The target is the tetracycline repressor-like C-terminal domain-containing protein from Actinomycetes, and the sequence used here may cover just one domain. Its binding site spans several helices and nearby loops, mixing hydrophobic patches with polar and charged side chains.

Target sequence: MAGAPRAVDGLRAFLMAPVGDPDGVAAQRGCLLANSTCELVTSDDEVRAEARRVYEETTALVAECVTRAQAEGDLPGHADPVETARALLAAQHGLMFTGRSGLGVEVLARTAQTLASQLLGEPADR

Starting minibinder, 63 residues: SDPEEDEEFFDSLKGALKFLNYIFPGNPDFEELIKMFENASTPEDLLEFLRKLTEFLKKARKQ

Here is the predicted structure of the unmutated complex.
Amino acid sequence: MAGAPRAVDGLRAFLMAPVGDPDGVAAQRGCLLANSTCELVTSDDEVRAEARRVYEETTALVAECVTRAQAEGDLPGHADPVETARALLAAQHGLMFTGRSGLGVEVLARTAQTLASQLLGEPADR
Amino acid sequence: SDPEEDEEFFDSLKGALKFLNYIFPGNPDFEELIKMFENASTPEDLLEFLRKLTEFLKKARKQ
């Protein structure tokens, strides 16, 4: 993970990323997200197929990071890395959705910390 | 199609981009991908972006 000394810290930062700016992408007004999303995605089968491939490859990359965290001793070795990656992506998507729904930053941060604790364990504090 | 399905797709894509931006800050290939996403206005533009993103992700993985 770029910028992270241990893989689990990168995974934790990945999960927490929506907390800092849940509308940050929307602040890029005039960009693709504001203008093109309504016209493109559901009307083009090739776009949908390739987007699924992106999701699958992202899941695989996150799973490799989980495997590294297991090898480094920060995550339990019995957990399935792919299922853990899917849970992390689902949690991040839920945090993004929740942030856009008007939940306060403090509540969003506590929710993200709870998800990180449950999926990745407690930060090194012992 | 169902507006809720469209929103879920875009949330997925945004999530992937936020993940990649955290992993590859300042990576010139990823910065070009972000520019392609920001400038895409047709299905062909978006498909080209998604295909290049898929290849970037495959290259980033160790298999």

Every structure and every effect on binding described here comes from computation, not from measurement.

## Round 1: D6→E + A40→V + L46→V

Carrying D6→E + A40→V + L46→V, the binder is predicted to bind much like the starting design. The longer acid at position 6 trades a hydrogen bond with target T42 for a salt bridge with target R48. Binder V46 keeps the leucine's partners, and V40 only grazes the target. The starting design stays.

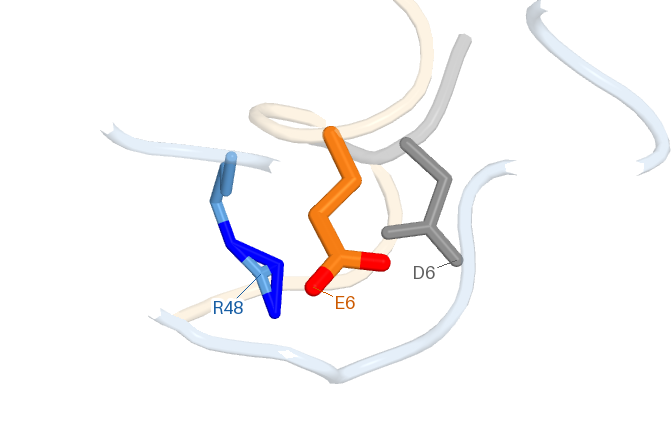
D6→E beside target R48, with the old binder overlaid on the new pose, the old side chain gray, the new one orange and the target blue. Only one of the repeated predictions is pictured each time, with dashes for its possible hydrogen bonds; the text counts only contacts that most of the models share.

## Round 2: L50→A + R51→N + L57→E

As a result of L50→A + R51→N + L57→E, predicted affinity drops sharply, and no reliable pose emerges. Both leucines originally rest against target V54. Alanine probably leaves a gap, while glutamate would put a negative charge near target E57. Their separate costs are unknown, and all three mutations are dropped.

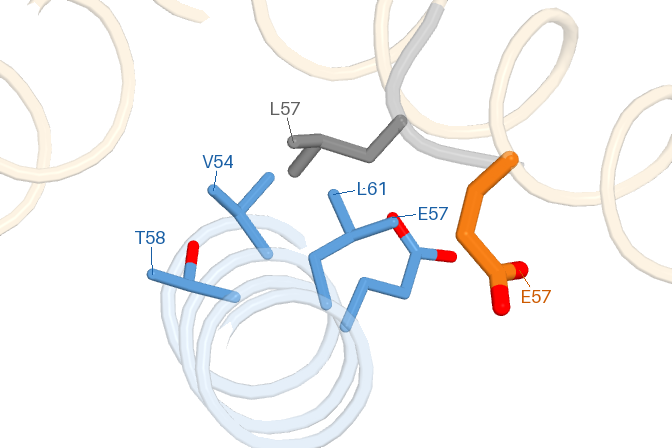
L57→E with target V54, E57, T58 and L61.

## Round 3: L50→A + R61→L

Here L50→A + R61→L greatly lowers modelled binding, and the binder cannot be placed with confidence. Besides shortening position 50, this set removes the arginine that forms salt bridges with target E57 and E64. Either loss could matter, and neither mutation is kept.

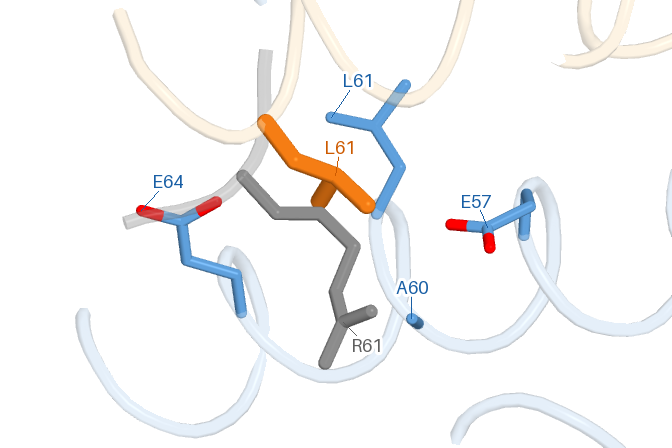
R61→L with target E57, A60, L61 and E64.

## Round 4: F10→L + E38→N

According to the prediction, the F10→L + E38→N variant binds about as well as the starting design. Binder F10 lies against target T37 and V41, whereas leucine finds no lasting partner, suggesting that the ring is dispensable here. Binder position 38 remains peripheral. The variant is set aside.

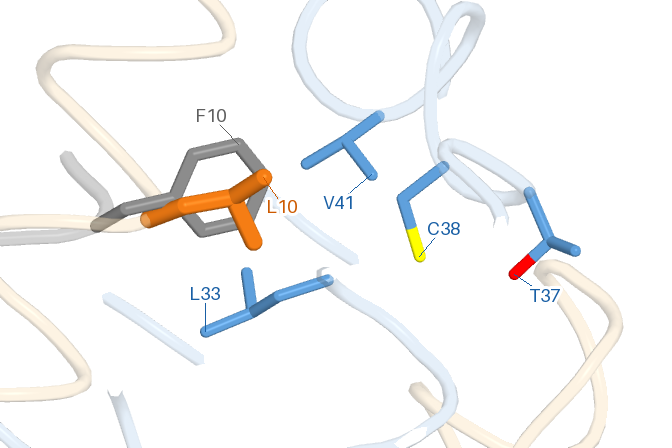
F10→L with target L33, T37, C38 and V41.

## Round 5: S12→Q + K14→V + E38→T

Carrying S12→Q + K14→V + E38→T, the binder is expected to bind about as before. Its Q12 settles against target Y55 and H93, V14 exchanges target L33 for A27, and T38 meets target A26 and R29. Contacts lost at binder I23 and L50 may offset these gains. The starting design remains.

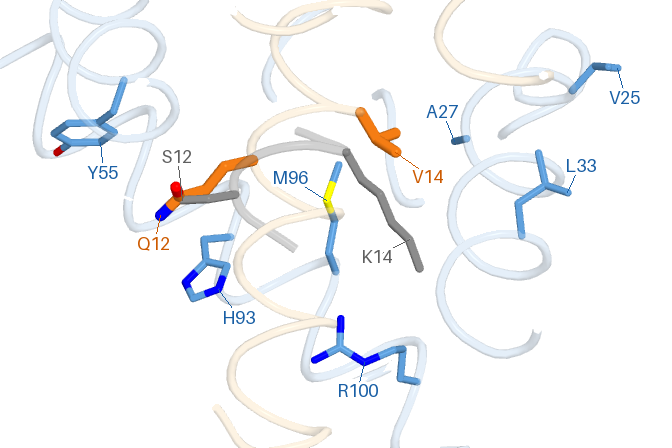
K14→V and S12→Q with target residues including A27, L33, Y55, H93 and M96.

## Round 6: D11→H + K62→G

After D11→H + K62→G, computed affinity holds. Binder position 11 gives up its salt bridge to target R100 and instead leans on target H93, perhaps an even exchange. Position 62 has no stable contact in either form. Neither mutation is carried forward.

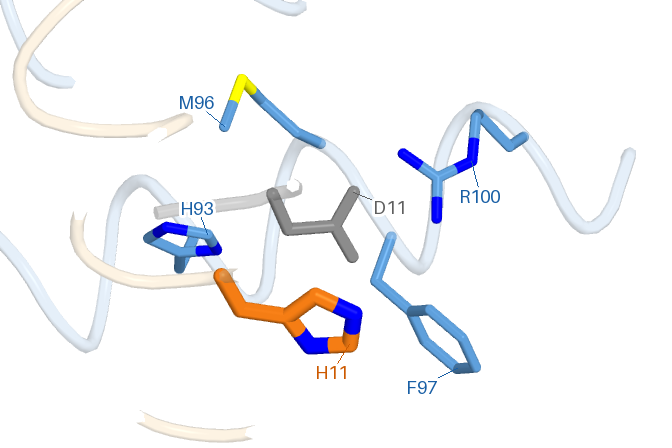
D11→H with target H93, M96, F97 and R100.

## Round 7: F10→N + K58→G

Here F10→N + K58→G lowers predicted binding. The binder shifts: N10 meets target C38 in place of T37 and V41, G58 scarcely reaches target E57, and D11 loses its bridge to target R100. Since leucine is tolerated at position 10, the cost may come from asparagine's polarity or from glycine loosening the third helix. The pair is discarded.

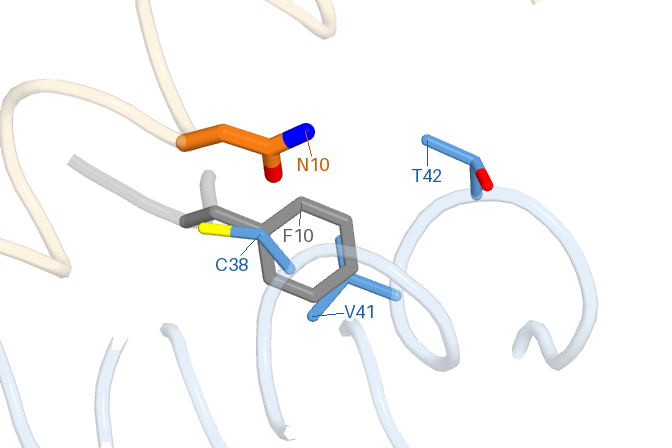
F10→N with target C38, V41 and T42, the old binder overlaid on the new pose.

## Round 8: K18→Q + L50→M

According to the prediction, the K18→Q + L50→M variant binds better than the starting design. Where lysine only skims target P18 and D21, glutamine rests on target A17 and hydrogen bonds to target Q92. Its neutral amide can both donate and accept such bonds. Flexible, hydrophobic M50 retains target V47, E50 and A51, though it loses V54. Either mutation may contribute, and both enter the best design so far.

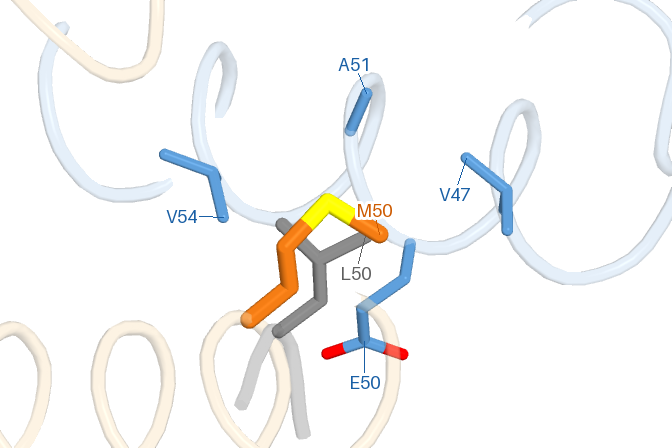
L50→M with target V47, E50, A51 and V54.

## Round 9: F9→G + M50→Q + L57→P

Carrying F9→G + M50→Q + L57→P, the binder is predicted to bind far worse than the best design so far, and its pose is uncertain. Glycine removes a ring that covers target T42, V47, R48 and A51. Glutamine brings polarity to the same patch, and proline probably disrupts the third helix. Any of these could explain the fall, and none is kept.

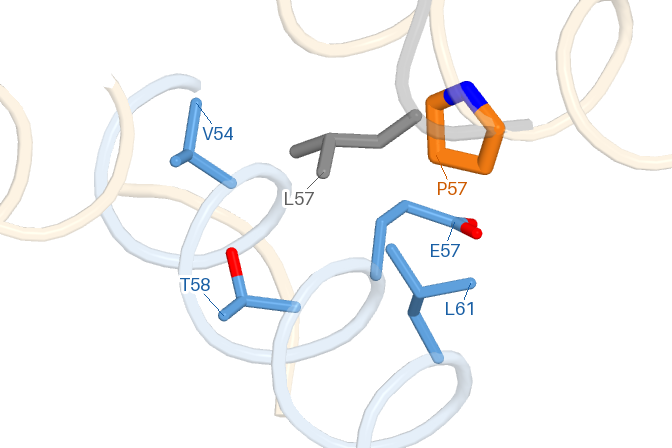
L57→P with target V54, E57, T58 and L61, the variant overlaid on the earlier pose.

## Round 10: G15→S + R51→K

As a result of G15→S + R51→K, predicted affinity increases. Glycine offers little contact, but serine fits against target F14 and hydrogen bonds to target Q92 and H93. Lysine preserves the arginine's salt bridge with target E46. The contacts point to serine, although it is not tested alone. Both mutations go forward.

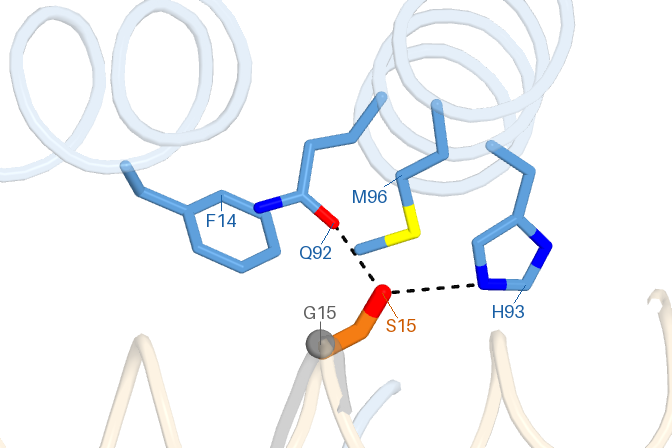
G15→S with target F14, Q92, H93 and M96.

## Round 11: D11→E + P43→V

Here D11→E + P43→V weakens computed binding. Binder E11 keeps the aspartate's partners, including target R100, while position 43 moves from target V41 to D44. Binder S15 loses target F14, and L47 loses target E50, but the contacts offer no clear cause. The round 10 design stays.

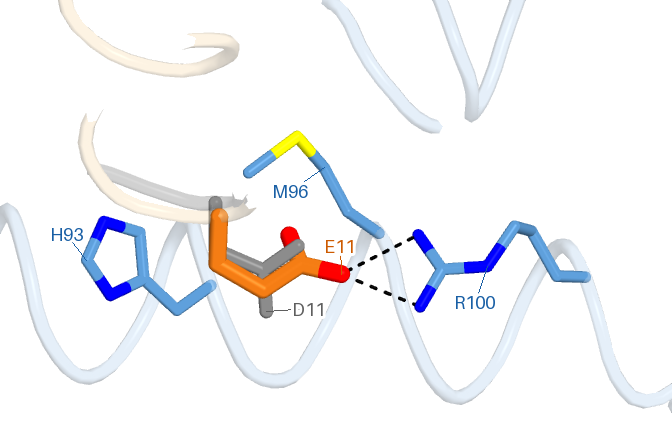
D11→E with target H93, M96 and R100.

## Round 12: E5→A + F19→H

According to the prediction, the E5→A + F19→H variant binds worse than the best design so far. Binder F19 occupies a hydrophobic pocket of target F14, L61, V62 and C65. Histidine keeps F14 but turns toward target L89, Q92, H93 and M96 as the pose shifts. Its hydrogen bond to Q92 probably cannot repay the lost burial, although binder A5, which just brushes target R48, may also matter. Both are dropped.

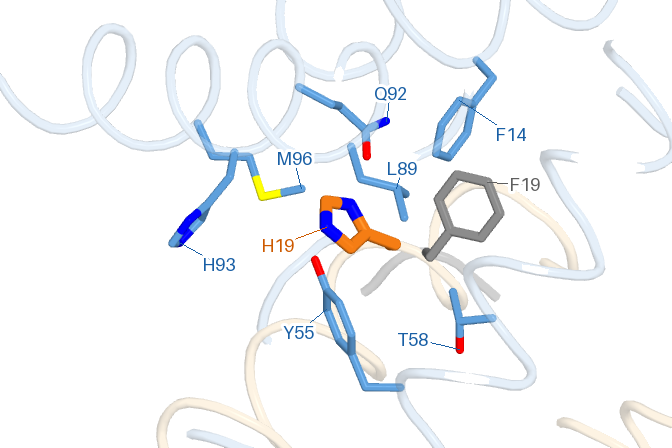
F19→H with target residues including F14, L89, Q92, H93 and M96, the old binder overlaid on the new pose.

## Round 13: D6→V + S12→I + P43→V

Carrying D6→V + S12→I + P43→V, the binder is predicted to bind better than the best design so far. Its V6 gives up the hydrogen bond to target T42 but nestles against T42 and C38. Isoleucine covers target V54 and Y55, which serine hardly reaches. This added hydrophobic contact plausibly outweighs the loss of binder S15's bond to target Q92. Binder V43 makes only glancing contacts and also appears in round 11, making it a less likely cause. All three are kept.

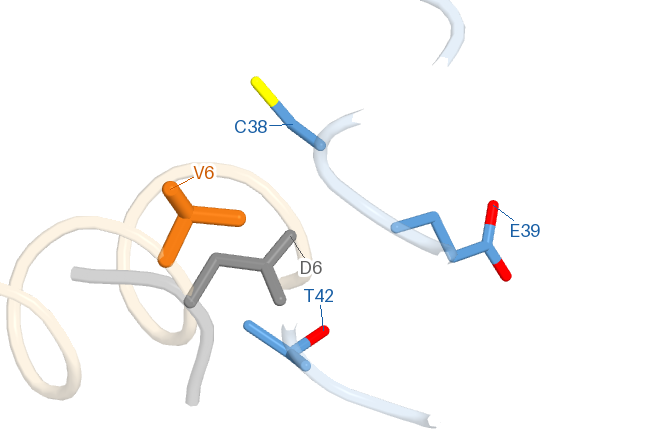
D6→V with target C38, E39 and T42.

## Round 14: P3→E + K14→Q + S41→E

Following P3→E + K14→Q + S41→E, expected affinity holds. Binder Q14 hydrogen bonds to the backbone of target D21 and G24, E41 makes backbone hydrogen bonds with target N35 and T37, and E3 has no lasting partner. The new bonds may merely replace bonds to water. The round 13 design stays.

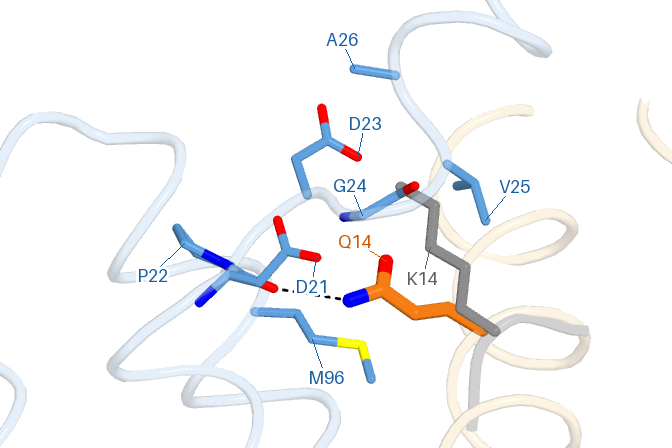
K14→Q with target D21 through A26 and M96.

## Round 15: D2→S + A40→S + S41→A

Here D2→S + A40→S + S41→A keeps modelled binding steady. The hydrogen bond between binder position 40 and target L32 joins two backbones, which probably explains why it survives the swap. Binder A41 sits more closely against L32, and position 2 stays unengaged. The set is not adopted.

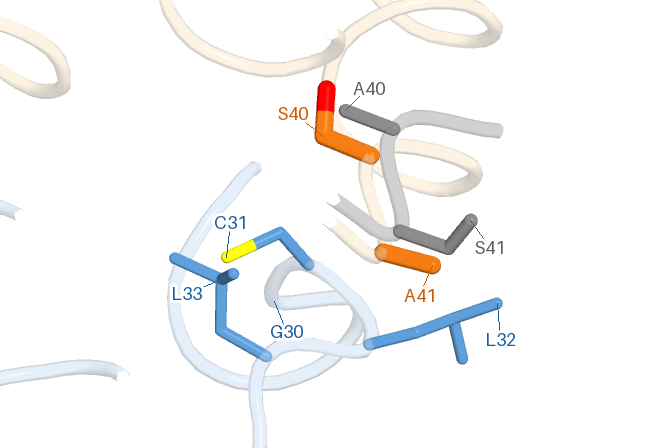
A40→S and S41→A with target G30, C31, L32 and L33.

## Round 16: S41→E + L57→I

According to the prediction, the S41→E + L57→I variant binds much like the best design so far. Isoleucine keeps target E57 and exchanges target V54 for L61, apparently a comparable hydrophobic contact. Binder E41 only grazes target L33. Neither is kept.

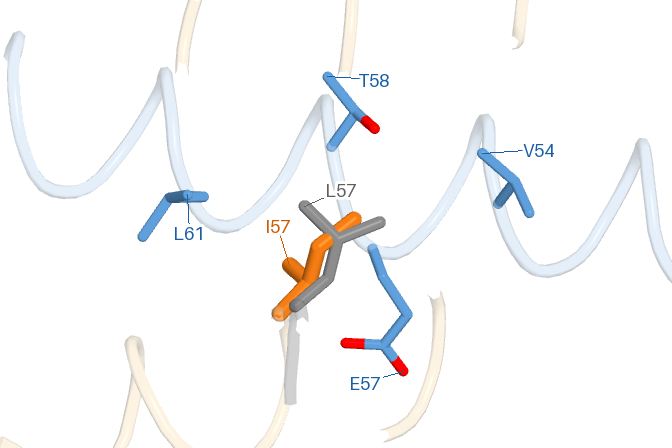
L57→I with target V54, E57, T58 and L61.

## The resulting design

The best design overall comes from round 13 and is predicted to bind far better than the start, with a confidently modelled interface. It carries D6→V + S12→I + G15→S + K18→Q + P43→V + L50→M + R51→K.

Final sequence: SDPEEVEEFFDILKSALQFLNYIFPGNPDFEELIKMFENASTVEDLLEFMKKLTEFLKKARKQ

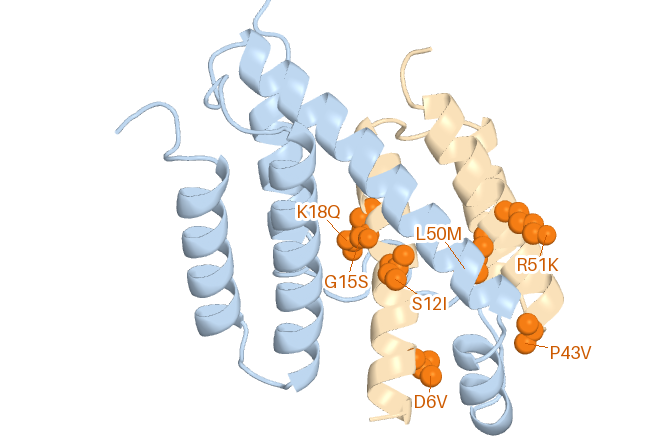
The final complex, with the target pale blue, the binder pale orange and the side chains that differ from the start as orange spheres.

The predictions favor a hydrophobic face on the binder's first and third helices: F9 and leucine or methionine at 50 against target V47 and A51, I12 against target V54 and Y55, and F19 in the pocket beside target F14. Valine appears to suit position 6, and either leucine or isoleucine fits 57.

They also favor polar groups with well-placed partners. Binder S15 and Q18 hydrogen bond to target H93 and Q92 respectively, and binder R61 pairs with target E57 and E64. Extra contacts from binder positions 14, 38 and 41 bring no evident predicted gain.

Because the mutations come in groups, individual preferences remain inferences. With that caution, the predictions argue against shrinking binder positions 9 or 50, placing polar side chains at 10, 19, 50 or 57, removing the charge at 61, or putting proline or glycine late in the third helix.